A phenylalanine on a β-strand marks this site on the target, dUTP diphosphatase, where it lies among hydrophobic and charged residues of neighboring strands and loops. The binder was a 93-residue helical miniprotein. All structures and binding outcomes described here were computed, and none was measured.

Target sequence: MKIRIKYFEGATKLKKIAKGNWIDVYSSKELFVPEGDRAMIPLGFALELPSGYEAHLAPRSSTFKTWGIIQTNSVGVVDDTYIGDNDQWHIPVYCLKGHDSKDGVTGTLIKCGDKIGQFRIMEVMPELEFEEVESFGNQDRGGFGTTGTR

Starting binder: GEEEDLDEFLEKVRSMGFEGFDEDYLEMMKEELEEAPTEEERYDVMKRKLAYLALNGEISITLKEIEELAEEAKEKGLTYKQFFLEILREFKQ

Structure prediction before any mutation:
């Protein structure tokens, strides 16, 4: 599958990946996020998703340890309508635990080119219709914590 | 006040064109202001957002000046919205 991509100022170009791996994304800007505050980290690209495809944008396993930030929307969903020339991707973050300081303020410094997240592309969910029933006729698996608690 | 609703205020802020204040950031700011129960707490939100812009080079004001001007604005009876807009207009780079 070939996907058109447009880069903005400060972008780190995305890398072609092996099948099954998520694609790393990079901050396109230097940004200081004060502890206890939020920010939008620009990723420096817009992407023309094919019709019927969406993207899921998430932090990396090292994100909190490295910058003390969390992604405020948990997983960013980018649908196939966010395909305009100026529809730049961003990661919304909250700085919970900053390890940097600027002008006496504790926070986190995000540098241009920092590997700040990752995404994958997938087909949109198929059309669904729910049929309400009283019973499935299946045996219960068992309750939470009944099969493998410590 | 009640007569300038929060959406009108945020549209004024958006129209000023700060890079750090995109649509998602302003929605976050709206939530923070709605969660602040007192005028004093809403002033604190405004000071933090001014500090954010100053720390990222979008306005030409020091953190000390933000504190001093906030106290001045309160003494003059300005609302948190009036304070914010005055600083943004005065110190935009």
């Amino acid at each position: 599958m070939k996907i058109r991509i447009k880069y903005f100022e400060g972008a780190t170009k995305l890398k072609k990946i092996a099948k099954g791996n998520w694609i790393d994304v990079y901050s396109s800007k230097e940004l200081f996020v004060p502890e206890g505050d939020r920010a939008m980290i620009p990723l420096g690209f817009a992407l023309e998703l094919p019709s019927g495809y969406e993207a899921h944008l998430a932090p990396r396993s090292s994100t909190f340890k490295t910058w003390g930030i969390i992604q405020t929307n948990s997983v960013g969903v980018v649908d196939d309508t966010y395909i305009g020339d100026n529809d730049q991707w961003h990661i919304p973050v909250y700085c919970l635990k900053g390890h940097d300081s600027k002008d006496g303020v504790t926070g986190t410094l995000i540098k241009c080119g920092d590997k700040i997240g990752q995404f994958r592309i997938m087909e949109v969910m198929p059309e669904l219709e729910f049929e309400e029933v009283e019973s499935f006729g299946n045996q219960d698996r068992g309750g939470f914590g009944t099969t493998g608690t410590r | 006040g009640e007569e300038e609703d929060l959406d009108e205020f945020l549209e004024k802020v958006r129209s000023m064109g700060f890079e750090g204040f995109d649509e998602d950031y302003l929605e976050m700011m709206k939530e923070e202001l709605e969660e602040a129960p007192t005028e004093e707490e809403r002033y604190d939100v405004m000071k933090r957002k001014l500090a954010y812009l100053a720390l990222n080079g979008e306005i030409s004001i020091t953190l000390k000046e933000i504190e001093e001007l906030a106290e001045e604005a309160k003494e003059k009876g300005l609302t948190y919205k009036q304070f914010f807009l005055e600083i943004l207009r005065e110190f935009k780079q």

In the starting design, the first lead, binder helix 2 lay against target Arg38, Ala39 and Met40, while helix 3 reached target Phe32, Asp37 and the region around Val105. Substitutions were all in the binder, and each mutant was built from and compared with the current lead.

## Mutant 1

Glu32Leu with Leu55Phe was expected to reduce affinity sharply. Binder Glu32 had sat near the like-charged target Asp37, and Leu55 had packed against target Phe32, Lys102, Asp103 and Val105. The mutant could not be placed reliably, so any crowding by the larger ring remained conjecture.

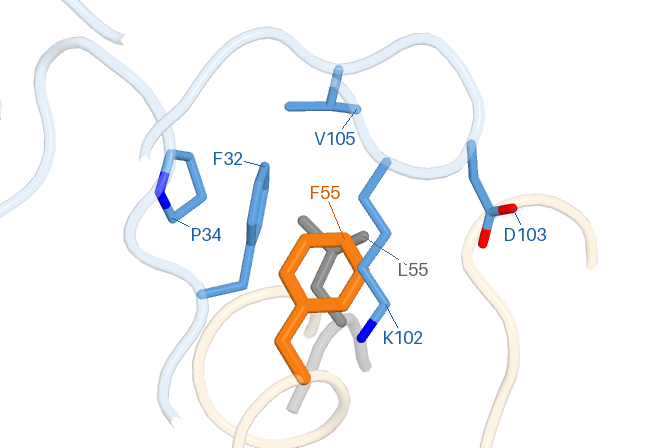
Leu55Phe near target Phe32, Lys102 and Val105, with the old side chain gray, the new one orange and target residues blue. Here and below, any dashes link polar atoms that lie close in one sampled model; the description keeps to bonds found in a majority of the models.

## Mutant 2

The calculation strongly favored Asp5Glu with Asp24Ala, and this mutant became the current lead. Binder position 5 made no persistent contact in either form. In helix 2, Asp24 had rested on target Met40, whereas Ala24 met both Met40 and His90. Binder Tyr25, Met28 and Arg48 gained packing against target Met40, Ala39 and Asp37, respectively, although Tyr52 and Leu55 lost some. A small, uncharged side chain probably let the helix settle closer, but Asp24Ala was never tested alone.

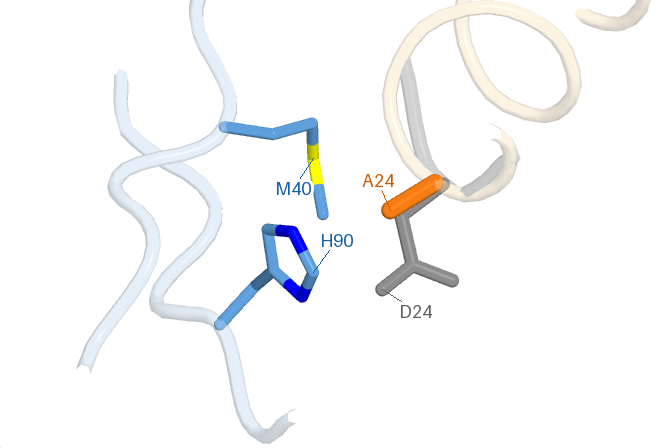
Asp24Ala beside target Met40 and His90, with the old binder laid onto the new pose.

## Mutant 3

Glu19Lys with Asp22Asn was disfavored by the calculation. Both lay in a binder loop, where residue 19 still only grazed target Lys29 and residue 22 kept its hydrogen bond to target His90. These contacts did not explain the result, though a lysine near Lys29 may have been electrostatically unfavorable.

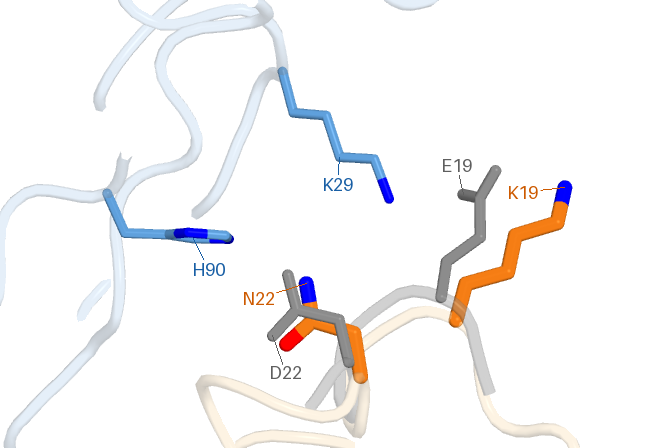
Asp22Asn and Glu19Lys with target His90 and Lys29.

## Mutant 4

Combining Glu19Lys with Ala24Gln lowered the predicted affinity. Binder Lys19 formed a backbone hydrogen bond with target Lys29, while Gln24 kept alanine's packing and added a hydrogen bond to target Tyr82. The new bonds evidently did not offset the reversed charge, the added bulk, or both.

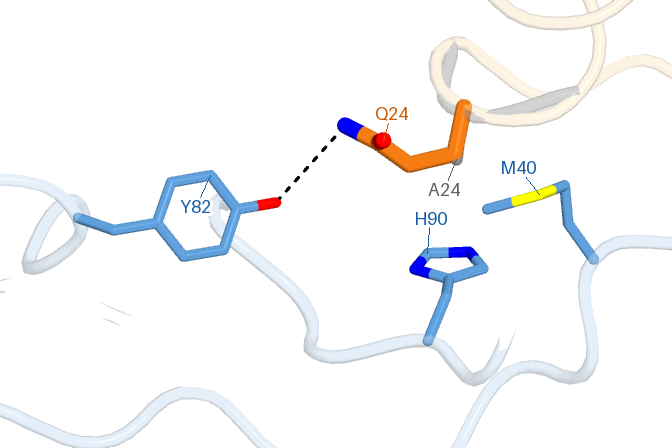
Ala24Gln among target Met40, Tyr82 and His90.

## Mutant 5

A large loss of affinity was predicted for Ala24Glu with Glu35Lys. Binder Glu24 still touched target Met40 and His90, but the packing that Tyr25, Met28 and Arg48 had gained in mutant 2 disappeared, consistent with a larger residue displacing helix 2. Binder Lys35 also lost the glutamate's marginal contact with target Arg38.

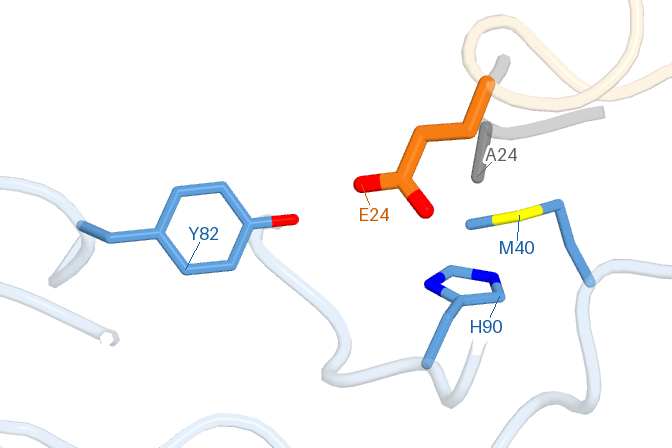
Ala24Glu among target Met40, Tyr82 and His90.

## Mutant 6

Glu31Gln with Asn56Asp was strongly disfavored, and no reliable binding pose emerged. Binder Glu31 had formed a salt bridge with target Arg38, while Asn56 had packed against target Phe32 and hydrogen-bonded to its backbone. Glutamine lacks the charge for the former role and aspartate lacks asparagine's side-chain hydrogen-bond donor, so either could have been responsible.

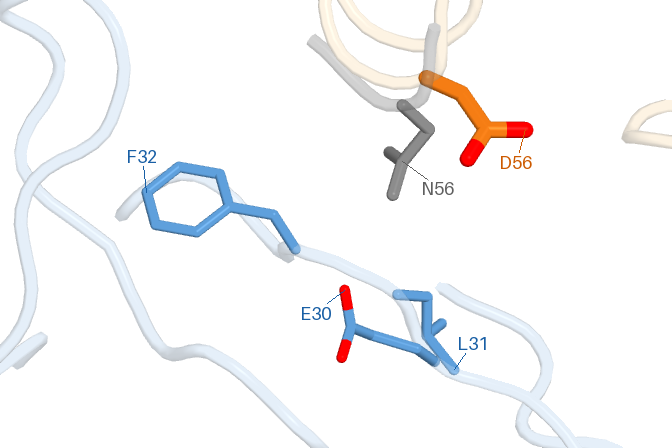
Asn56Asp beside target Glu30, Leu31 and Phe32.

## Mutant 7

Glu19Ile and Glu32Arg together were expected to reduce affinity greatly. Binder Ile19 packed against target Lys29, but Arg32 exchanged one like-charge pairing, with target Asp37, for another, with target Arg38. Binder Arg48 also lost its salt bridge to Asp37. With opposite charges adjacent on the target, reversal may simply have relocated the repulsion.

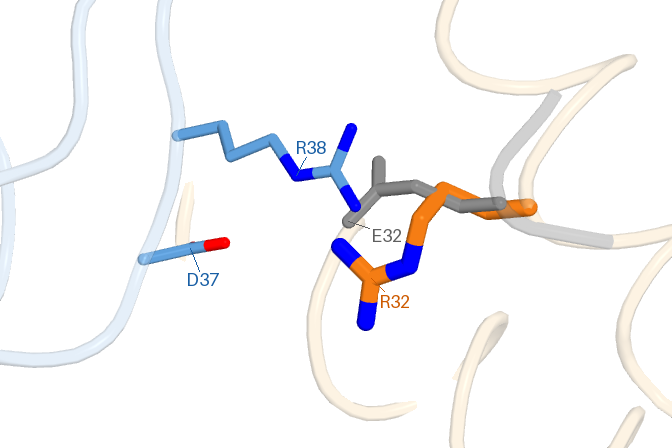
Glu32Arg near target Asp37 and Arg38.

## Mutant 8

The calculation weighed heavily against Glu31Gln with Leu55Asn, leaving the pose uncertain. The binder again gave up the charge that paired with target Arg38, and a polar amide replaced the leucine packed against target Phe32, Pro34 and Val105. Such a hydrophobic patch would be expected to suit asparagine poorly.

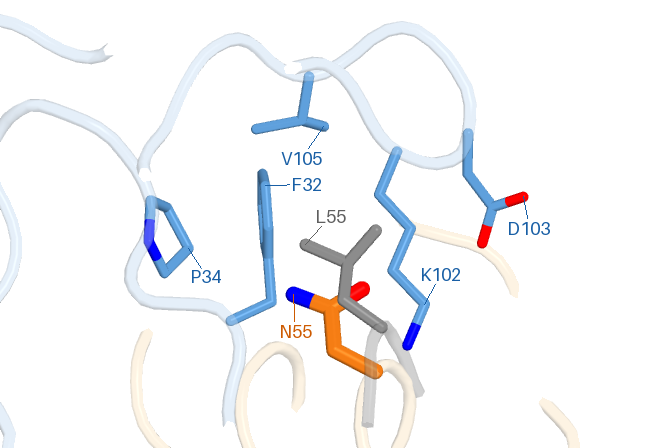
Leu55Asn near target Phe32, Pro34 and Val105.

## Mutant 9

Predicted affinity fell steeply with Glu35Asp and Asn56Arg, and no dependable pose was found. Binder Glu35 had only brushed target Arg38, which made position 56 the likelier cause. A long arginine may have been unable to reproduce asparagine's short reach to the backbone of target Phe32.

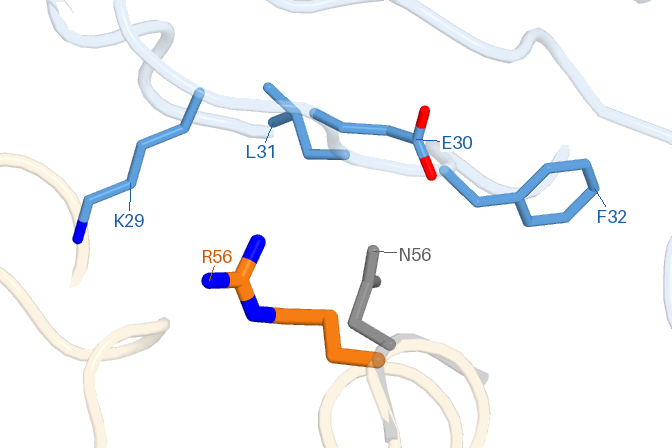
Asn56Arg near target Lys29, Leu31 and Phe32, with the variant laid onto the earlier design's pose.

## Mutant 10

Ala51Val with Leu55Val was expected to enhance affinity and became the current lead. In binder helix 3, Ala51 had made no lasting contact, whereas Val51 packed against target Val105, as did Leu63 from helix 4. Val55 kept leucine's contacts with target Phe32 and Val105 and its backbone hydrogen bond to Lys102, trading packing on Pro34 for Lys102. Redistributing hydrophobic bulk plausibly improved the fit around Val105, although neither substitution was isolated.

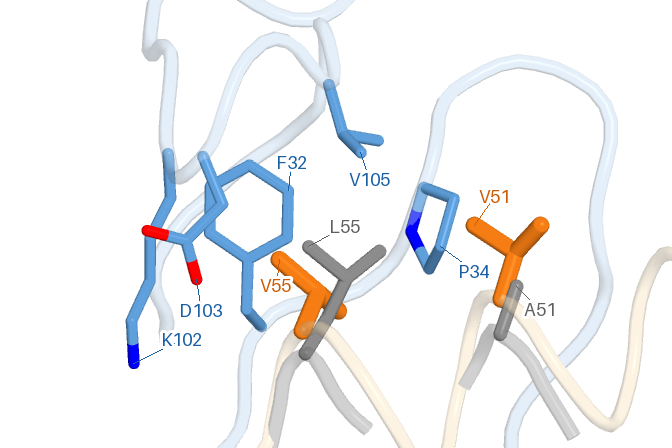
Leu55Val and Ala51Val near target Phe32, Lys102 and Val105.

## Mutant 11

Gly20Lys with Ser60Lys left predicted affinity essentially unchanged and was not retained. Neither binder loop position had engaged the target steadily. Lys60 still did not, but Lys20 packed against target Leu31 and hydrogen-bonded to the backbone of Glu30, while binder Glu19 gained a salt bridge with target Lys29. These additions brought no evident net benefit.

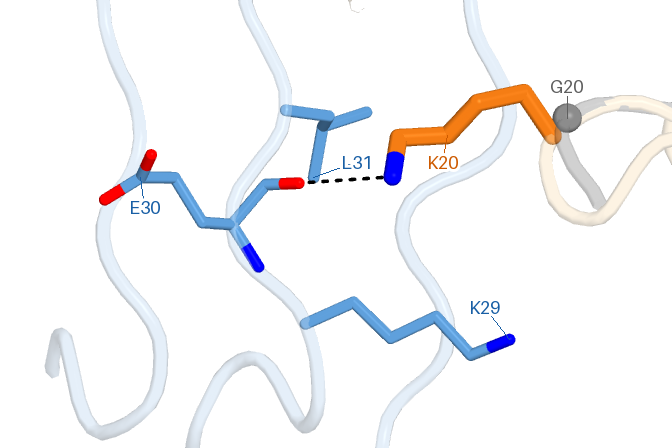
Gly20Lys beside target Lys29, Glu30 and Leu31.

## Mutant 12

Asn56Ile with Leu63Ile was heavily disfavored by the calculation and could not be positioned with confidence. Isoleucine at binder position 56 has no side-chain group able to hydrogen-bond to the backbone of target Phe32. At position 63, its different branching may also have disturbed the packing against target Val105.

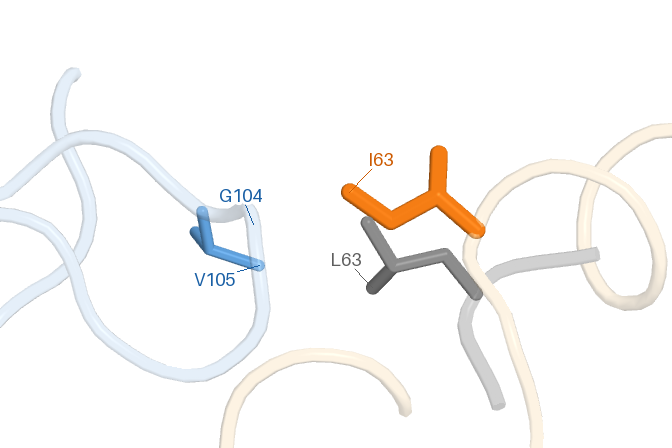
Leu63Ile near target Gly104 and Val105.

## Mutant 13

Ala24Leu with Arg48Leu was expected to weaken binding substantially. Binder Leu48 still packed against target Asp37 but could not form arginine's salt bridge. Leu24 remained on target Met40 and His90, yet binder Asp22 lost its hydrogen bond to His90 and Tyr25 left Met40. Despite gains elsewhere, this suggested that even hydrophobic bulk fitted poorly at position 24.

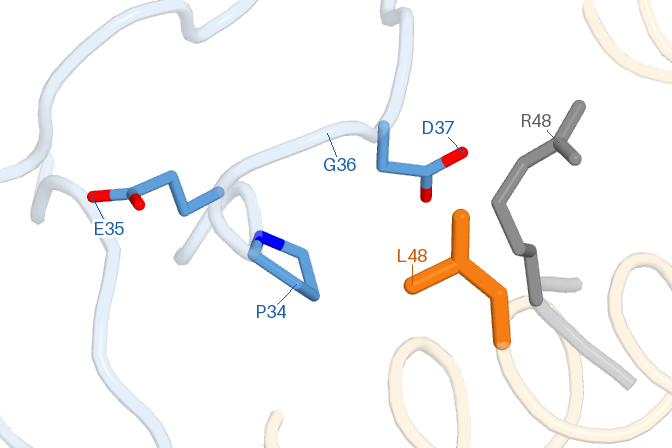
Arg48Leu near target Pro34, Gly36 and Asp37.

## Mutant 14

For Glu35Asp with Val55Trp, the calculation indicated much lower affinity. Binder Glu35 formed a salt bridge with target Arg38 in the current lead, and the shorter aspartate lost it. Trp55 retained valine's contacts, but binder Val51 left target Val105 and Asn56 lost its hold on target Phe32, as though the indole had wedged helix 3 away.

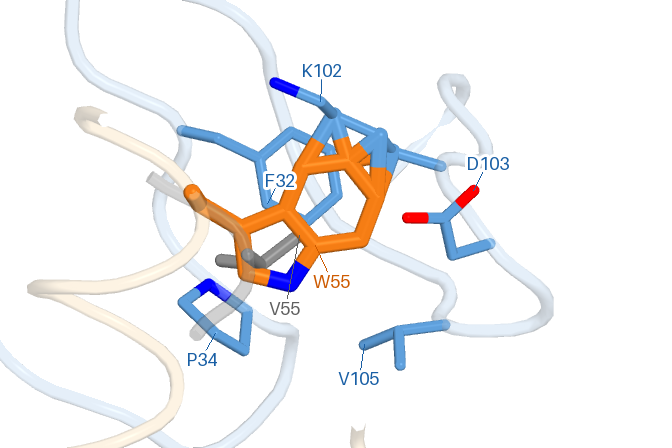
Val55Trp among target Phe32, Lys102 and Val105.

## Mutant 15

Ala24His with Tyr52Trp was strongly disfavored. Binder Trp52 packed against target Pro34, which tyrosine had only skimmed, and His24 kept alanine's contacts. However, binder Asp22 lost its hydrogen bond to target His90, and Tyr25 and Arg48 lost packing on target Met40 and Asp37. The resemblance to mutant 13 again suggested crowding at position 24.

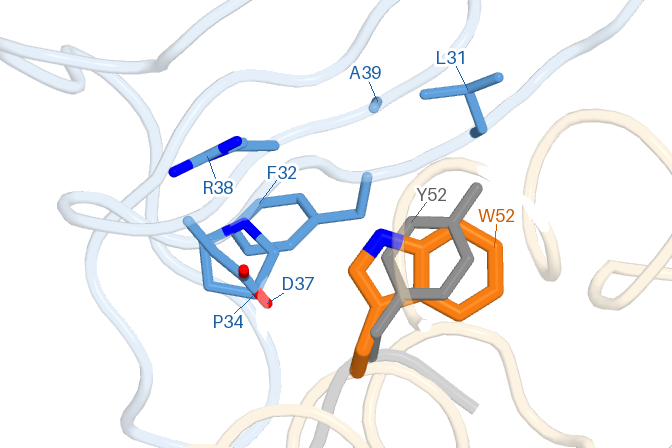
Tyr52Trp near target Phe32, Pro34 and Ala39.

## Mutant 16

Arg48Met with Asn56Met markedly reduced predicted affinity. Binder Met48 packed against target Asp37 without the salt bridge, and Met56 packed against target Leu31 and Phe32 without the backbone hydrogen bond. Hydrophobic contact apparently could not replace this pair of polar interactions.

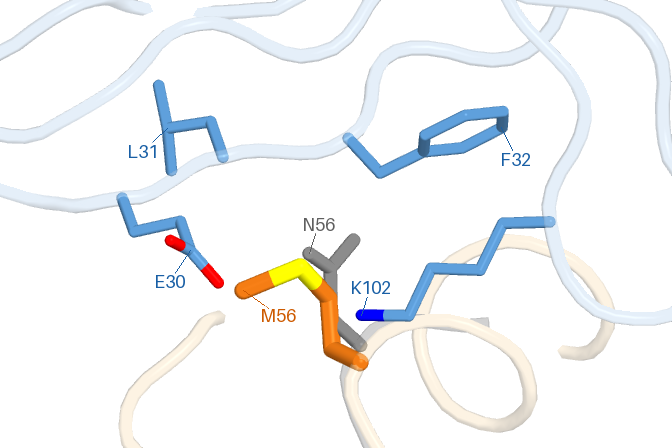
Asn56Met beside target Leu31 and Phe32.

## The final design and the site's preferences

Mutant 10, carrying Asp5Glu, Asp24Ala, Ala51Val and Leu55Val, was the best design overall. Its interface was modelled with confidence, and its predicted affinity was far above that of the starting binder.

Final binder: GEEEELDEFLEKVRSMGFEGFDEAYLEMMKEELEEAPTEEERYDVMKRKLVYLAVNGEISITLKEIEELAEEAKEKGLTYKQFFLEILREFKQ

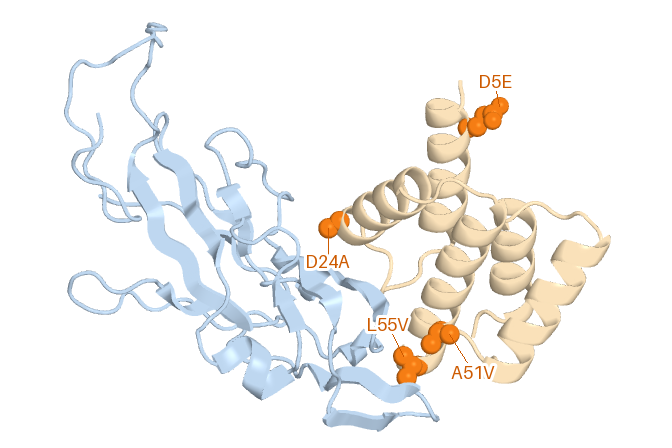
The final complex, with the target pale blue, the binder pale orange and side chains that differ from the start as orange spheres.

Because substitutions came in pairs, preferences at individual positions were inferred. The predictions favored alanine at binder position 24 against target Met40 and His90, with Asp22 hydrogen-bonded to His90 and Tyr25 and Met28 packed on Met40. They favored compact aliphatic residues at binder positions 51 and 55, joining Leu63 around target Val105, and asparagine at 56 to engage the backbone of target Phe32. Charge complementarity completed the interface, with binder Arg48 and Lys49 pairing with target Asp37, and binder Glu31 and Glu35 with target Arg38.

The calculations argued against larger residues at binder position 24, aromatic or polar residues at 55, positive charge at 19 or 32, replacing Asn56, and giving up the salt bridges to target Asp37 and Arg38.